# A nanobody against an enoyl-CoA hydratase/carnithine racemase

The target, an enoyl-CoA hydratase/carnithine racemase from Mycobacteriales: MSSTPRPPEGDWLGTPFLTLERRGPFAVVTVDRPDARNALSPAMYFGLRYAIAHCEADPDIHGLILTGTGDVFIPGGDLGRTGVDDWMDIGHLGMDATPFDTLRVTSLPVVAAVNGICQGGGFMITLCSDLSVVSERATFRVPELFRGISDTYYAQILARTIGPVRTRDLMLTGRVLTAAEALDWGLVNRVVPHDQLMERATEMLTGICRTAPVA

The starting nanobody, numbered sequentially along its chain: QVQLQESGGGLVQAGGSLRLSCAASGRTSSLIIMGWFRQAPGKEREFVTAIDLKLGPANYADSVKGRFTISRDNAKNTAYLQMNSLKPEDTAVYYCAGSERLSSRSESSYKYWGQGTQVTVSS

Co-folded model of the target and the binder:
């Protein structure tokens, strides 16, 4: 059993652009980085892992909601040039360092509350969460091939979810899926009006916690 | 809804030690961080240290690393600040602070504050 990696030096989650806040029996992790349209820096990937570990360590937290701000959920990793850390290629973060694997193995119920644009690593975070509630305004895309990025890991997750034909459509065309299409394809669990997103995500977690298995 | 009460301040000679305590009461299960800020006369209040009450790691300002240690006793809802090798520059009012958020070290991230306790380090 490995310990949870500490985020880089700085704020608690390694960045001011992530917050974790208690909301009754749940916690909410919010991504808010408007200057980069919520793109995740390497520190933010580590911070998401720390946030999950924090919630697992608190017996009074029964579930976690992940969400963005405004009309953007998470458009993927930060590919900008200015102020970008040179620490690691996001695609080569160690298995125990990525939030994707952390989300898949955690015993904590996690709902992705997708408020808007959801691409690349943000899309994978959604698929690796236990359940998802998405705004009717949300859109989904895997743009990595158009940017020349090899995404074998993403292809494996997507193919297991929607089969290889739809996976090739998403990845080779780089096209944008609507919230309705993502629901139809089985990529997300619920589509709701934008202004009801957090209420419906909270209701979903409440239902999970009432029916949680005894073992 | 959470009340914080500091104790343990006082006068000490340079090189000496003090231990501050901060007892939390009320709805303490909502707290996820406790920590300390300090304010010297004529200066802005600054972060000293804080501890994640749930997972355990602590953060320290560079000026106190190696000299100050924060710890917790969750059964007593109390955080402790052990201050060793004190310098005249450590003279300040020390404020206990608590948060329901993990976001930043800035004082705007802390919702609950104690009244402050004076620490004076004489040369």
């Amino acid at each position: 059993m490995s310990s949870t990696p500490r985020p880089p030096e700085g704020d608690w989650l390694g960045t001011p652009f992530l917050t974790l806040e208690r909301r009754g029996p749940f916690a909410v992790v919010t991504v808010d980085r408007p200057d980069a349209r919520n793109a995740l820096s390497p520190a933010m990937y580590f911070g998401l892992r720390y946030a999950i570990a924090h919630c697992e360590a608190d017996p009074d937290i029964h579930g976690l909601i992940l969400t963005g701000t405004g009309d953007v959920f998470i458009p993927g990793g930060d590919l900008g040039r200015t102020g970008v850390d040179d620490w690691m290629d996001i695609g080569h973060l160690g298995m125990d360092a990525t939030p994707f694997d952390t989300l898949r193995v955690t015993s904590l119920p996690v709902v992705a509350a997708v408020n808007g644009i959801c691409q690349g690593g943000g899309f994978m975070i959604t698929l690796c969460s236990d359940l998802s509630v998405v705004s009717e305004r949300a859109t989904f895309r895997v743009p990595e091939l158009f940017r020349g990025i090899s995404d074998t890991y993403y292809a494996q997750i997507l193919a297991r979810t929607i089969g290889p034909v739809r996976t090739r459509d998403l990845m080779l065309t780089g096209r944008v899926l609507t919230a309705a299409e993502a629901l139809d394809w089985g990529l997300v669990n619920r589509v709701v009006p934008h202004d009801q997103l957090m209420e419906r995500a909270t209701e979903m977690l409440t239902g999970i916690c009432r029916t949680a298995p005894v073992a | 809804q959470v009340q914080l009460q500091e104790s343990g301040g006082g006068l000490v000679q340079a090189g000496g030690s003090l231990r501050l305590s901060c007892a939390a009461s009320g709805r303490t299960s909502s707290l996820i961080i406790m920590g300390w800020f300090r304010q010297a006369p004529g200066k802005e209040r600054e972060f000293v240290t804080a501890i994640d009450l749930k997972l355990g790691p602590a953060n320290y300002a560079d000026s106190v690393k190696g000299r100050f240690t924060i710890s917790r006793d969750n059964a007593k809802n109390t955080a402790y600040l052990q201050m060793n090798s004190l310098k005249p520059e450590d003279t300040a009012v020390y404020y206990c602070a608590g948060s329901e958020r993990l976001s930043s070290r800035s004082e705007s991230s802390y919702k609950y504050w104690g009244q402050g306790t004076q620490v004076t380090v004489s040369s």

All structures here were computed, and the effect of each replacement was inferred from those predictions rather than measured.

## CDR2 and the CDR3 loop

We began with P57G+E107R. The binder's P57, in CDR2, rested against target Y50, while E107, in CDR3, had no steady partner. The predicted outcome for engagement of the target was a large loss. Glycine only grazed target R6 and W12, and arginine found no lasting contact. Removing proline's ring probably uncovered Y50 and loosened the loop, though the charge reversal may have contributed.

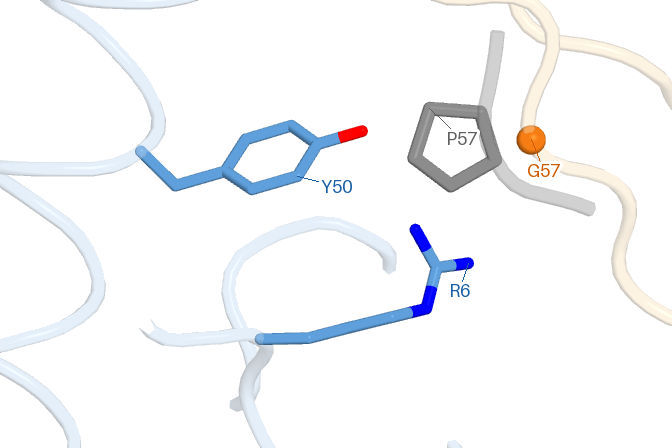
P57G near target R6 and Y50, with the old side chain gray, the new one orange and target residues blue. Each close-up shows one of several predicted models, with close polar atoms joined by dashes; the text follows the consensus of the predictions, so the two can differ.

In A58L+S103N, the binder's A58 had brushed target W12, and S103 had leaned on T19. The pair seemed to diminish predicted affinity. The nanobody shifted, leucine meeting target L13 and Y50 and asparagine meeting G14, T15 and P16. Binder I33 and D52 left W12, and S29 lost its hydrogen bond to target R22, so the new contacts apparently came at too high a price.

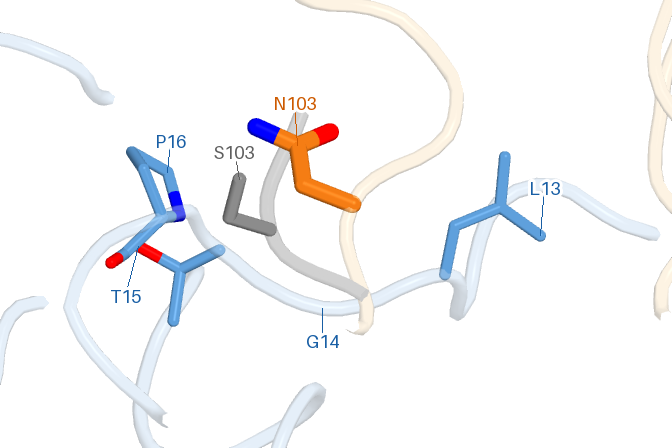
S103N with target L13, G14, T15 and P16, the old binder laid onto the new pose.

Next came P57I+L102N. Besides the proline on target Y50, this replaced a CDR3 leucine that nestled among target W12, L13, L20, Y50 and H54 and made a backbone hydrogen bond with L20. The variant showed much poorer predicted binding. It could not be placed reliably, plausibly because a polar amide suits that largely hydrophobic pocket badly.

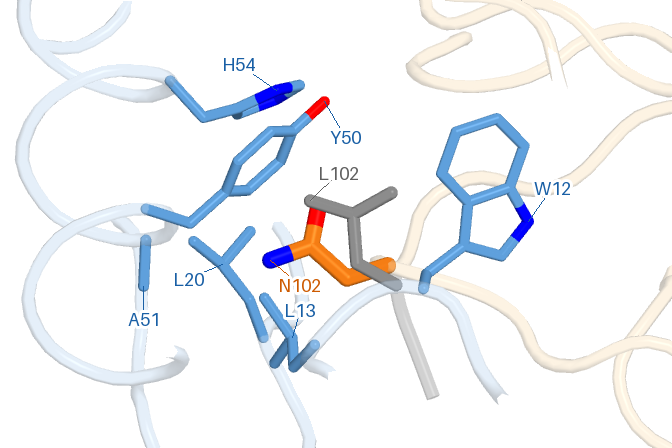
L102N laid onto the earlier pose, among target W12, L13, L20, Y50 and H54.

I32L+L102Q changed the same leucine along with I32, a CDR1 residue lying against target H54. The modelled interaction suffered badly, and again no trustworthy arrangement emerged. Glutamine is longer than asparagine but still polar, which pointed to the same explanation, although neither mutant changed L102 alone.

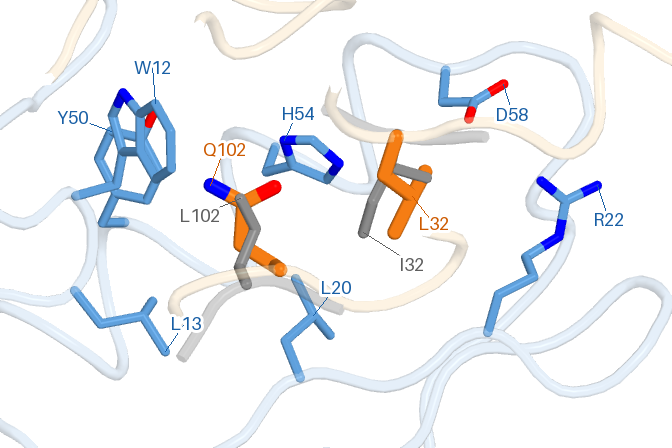
I32L+L102Q with target W12, L20, R22, Y50 and H54.

A58Y+Y110I replaced two binder residues that each just skimmed target W12. This sequence was predicted to bind far more loosely, and its position on the target was uncertain. Such light contacts did not explain so large an effect.

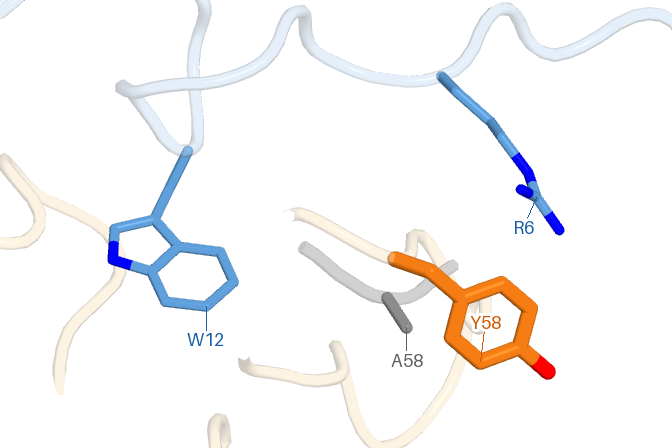
A58Y beside target R6 and W12.

## Around the target's H54 and D58

In S30N+K54L, binder S30 had lightly touched target R22. Binder K54 had lain against target H54 and formed a salt bridge with D58, but also sat near the like charge of R22. The computed outcome was a loss. Asparagine had no steady contact, and leucine touched target H54, A57 and D58. Binder R101 gained a salt bridge to target E21, while L55 lost target A53. A hydrocarbon side chain probably made a poor replacement beside the acidic D58.

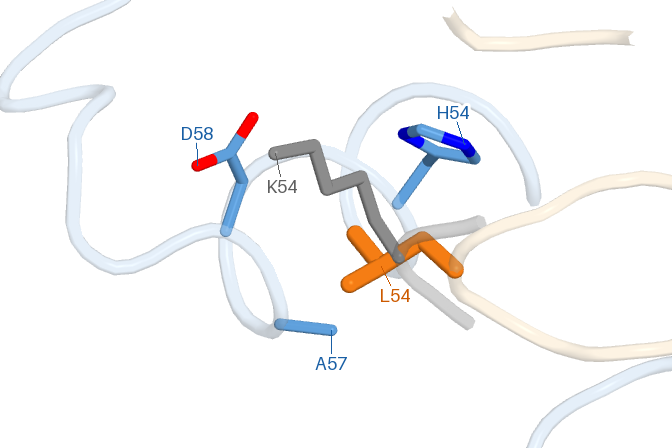
K54L with target H54, A57 and D58.

We then had L55I+S104I. Binder L55 had covered Y50, A53 and H54 on a target helix, and S104 had touched target D11. These replacements seemed to weaken predicted affinity. I104 still met D11, and I55 kept Y50 and H54 but missed A53. Isoleucine branches closer to the backbone than leucine and may have fitted the helix less well.

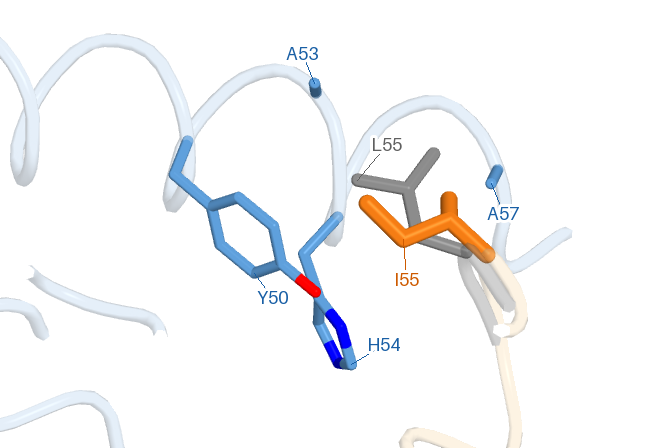
L55I facing target Y50, A53, H54 and A57.

K54S+E100D removed the lysine that bridged to target D58 and shortened a CDR3 glutamate whose backbone bonded to target R22. The variant showed better predicted binding. Serine hydrogen-bonded to the backbone of target H54 and D58. Aspartate kept its backbone bond and now also lay against R22, despite the nearby like charge of E21. Close polar contacts and relief from the lysine's repulsion may have outweighed the lost salt bridge, though neither replacement could be credited alone. This became the best design so far, and both replacements were carried forward.

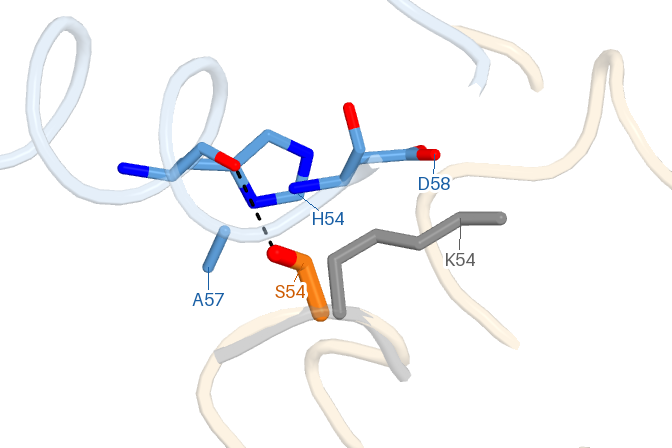
K54S with target H54, A57 and D58.

## The aromatic patch at the target's W12 and Y50

On that background came P57L+L102P. Binder P57 now had a backbone hydrogen bond to target W12 as well as its Y50 contact, and L102 still filled its pocket and bonded to target L20. The predicted interaction suffered severely, with no dependable placement. Proline lacks both leucine's reach and a backbone NH, so it likely disturbed the pocket contacts and the pairing with L20.

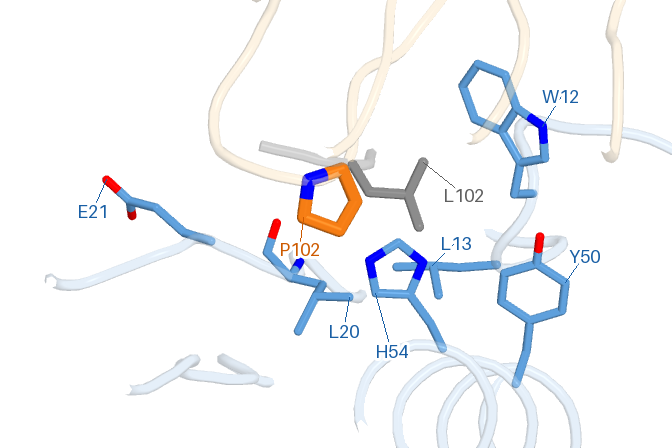
L102P laid onto the earlier pose, among target W12, L13, L20, Y50 and H54.

P57F+S103N replaced that same proline, together with the serine resting on target T19. This sequence was predicted to bind more tightly. Phenylalanine lay against target Y50, while asparagine had no steady partner. Binder R101 gave up T19 and gained a salt bridge to E21, and S104 reached target W12. An aromatic ring plausibly suited the tyrosine, but the CDR3 adjustments could also have helped. S103N had earlier accompanied a loss, so its own effect remained unclear. Both replacements joined the best design so far.

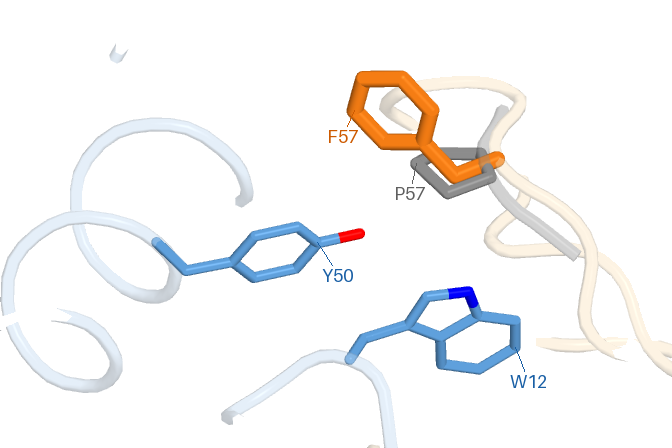
P57F with target W12 and Y50.

In D52Y+N59W, both original CDR2 residues had touched target W12, and D52 had also hydrogen-bonded to target Y50 and H54. The predicted outcome was a heavy loss, and the model found no convincing complex. Two bulky rings probably crowded W12 while removing the aspartate's hydrogen bonds.

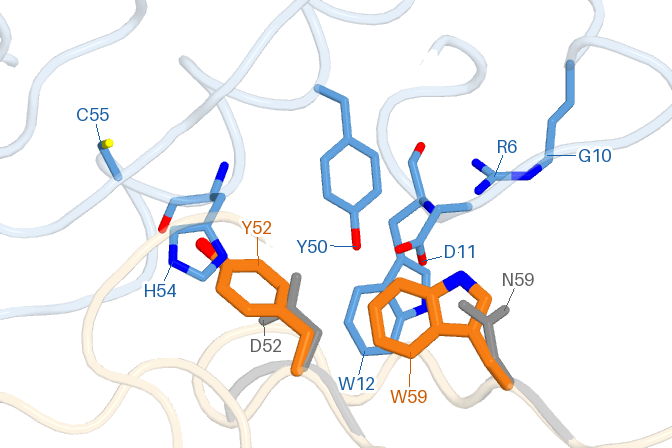
D52Y+N59W laid onto the earlier pose, near target W12, Y50 and H54.

F57W+A58N enlarged the ring on target Y50 and replaced the alanine grazing W12. The pair seemed to cut predicted affinity sharply. Tryptophan lay against target P7 and W12 instead of Y50, and asparagine only brushed R6 and W12. Binder D52 lost its bond to Y50, and S54 moved from target H54 toward A57 and D58. The larger ring may have displaced CDR2, although every mutant at binder position 58 had also fared worse.

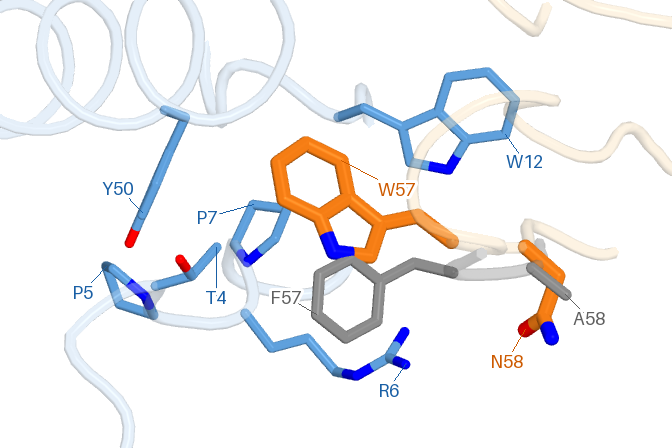
F57W+A58N with target R6, P7, W12 and Y50.

## The target's helix and its strand at E21

S54E+L55V changed the serine bonded to the backbone of target H54 and D58, and the leucine spanning Y50, A53 and H54. The variant showed far poorer predicted binding. Glutamate brought its negative charge close to D58, while valine touched target T4 and H54 but neither Y50 nor A53. Binder D100 also lost its backbone bond to target R22. Repulsion and shorter reach probably both counted.

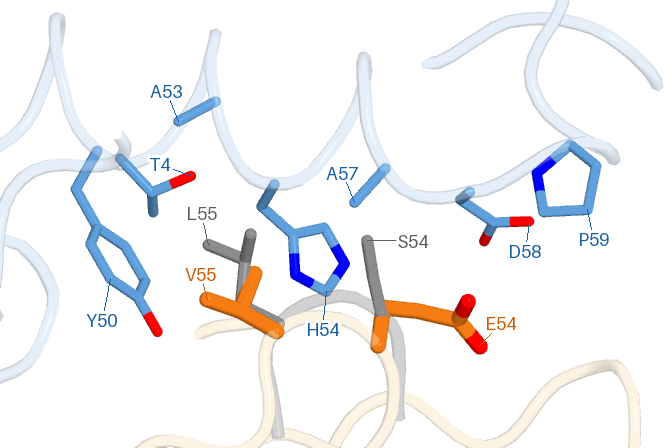
S54E+L55V with target T4, Y50, A53, H54 and D58.

In R101Y+N103I, binder R101 had formed the salt bridge to target E21, and N103 had lacked a regular partner. The modelled interaction suffered greatly, leaving the binding position unresolved. Tyrosine could not supply the positive charge, a likely contributor, though isoleucine's part was unknown.

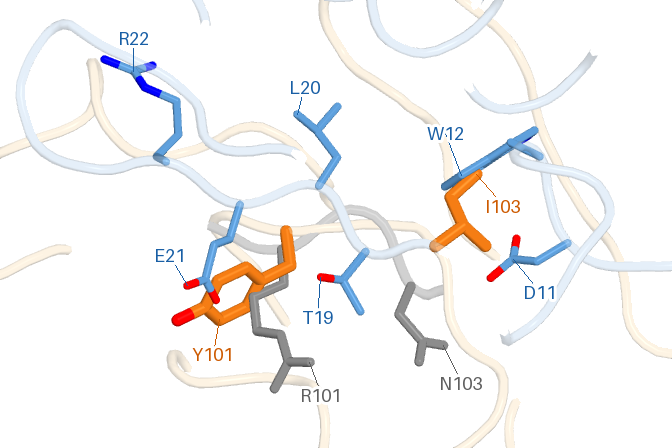
R101Y+N103I laid onto the earlier pose, near target T19, L20, E21 and R22.

F57I+R101K replaced the phenylalanine on target Y50 and that same arginine at E21. This sequence was predicted to bind more loosely. Isoleucine touched Y50 and W12 and made a backbone bond to W12. Lysine touched target T19 and E21 but formed no salt bridge. Keeping the charge was apparently not enough, or the aromatic ring was missed.

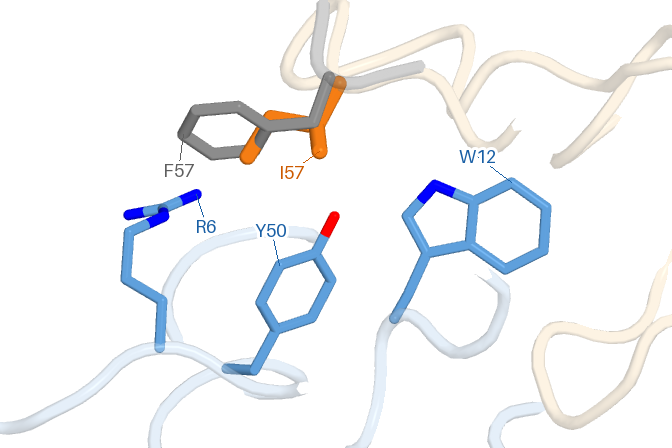
F57I with target R6, W12 and Y50.

In D100N+S104M, binder D100 had lain against target R22 and bonded to its backbone, and S104 had touched target W12. The computed outcome was a large loss. Asparagine's backbone paired with target L20 instead, methionine met L13, and binder I33 and D52 lost W12. Neutralizing the aspartate or enlarging the serine may have pulled CDR3 out of register.

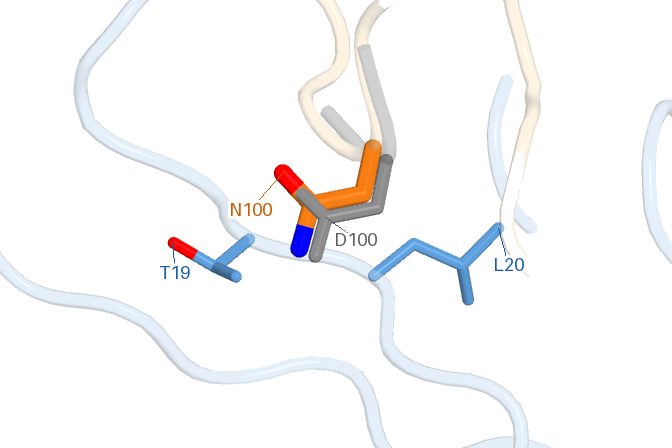
D100N with target T19 and L20, the old binder laid onto the new pose.

## What this target wants from a binder

The best design overall carried K54S+P57F+E100D+S103N, with a confidently modelled interface and much better predicted binding than the start.

Its sequence: QVQLQESGGGLVQAGGSLRLSCAASGRTSSLIIMGWFRQAPGKEREFVTAIDLSLGFANYADSVKGRFTISRDNAKNTAYLQMNSLKPEDTAVYYCAGSDRLNSRSESSYKYWGQGTQVTVSS

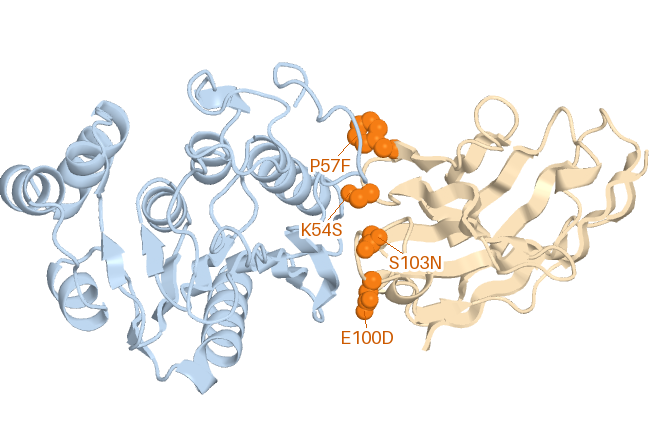
The whole complex, with the target pale blue, the binder pale orange and side chains that differ from the start as orange spheres.

Replacements always came in pairs, so the lessons for single positions remained inferences. The predictions favored leucine at binder position 102, set among target W12, L13, L20 and Y50 with its backbone bonded to L20. Beside it, they favored aspartate at 100 against target R22 and arginine at 101 bridging to E21. In CDR2, they favored D52 bonding to target Y50 and H54, a small polar serine at 54, leucine at 55 along the helix, and phenylalanine at 57 on Y50. Binder I33, N59 and S104 helped enclose target W12, while S29 and I32 met R22.

The predictions argued against amides or proline at binder position 102, negative charge at 54, beta-branched residues at 55, and glycine or tryptophan at 57. They also disfavored larger side chains at 52, 58, 59 and 104, around the target's W12.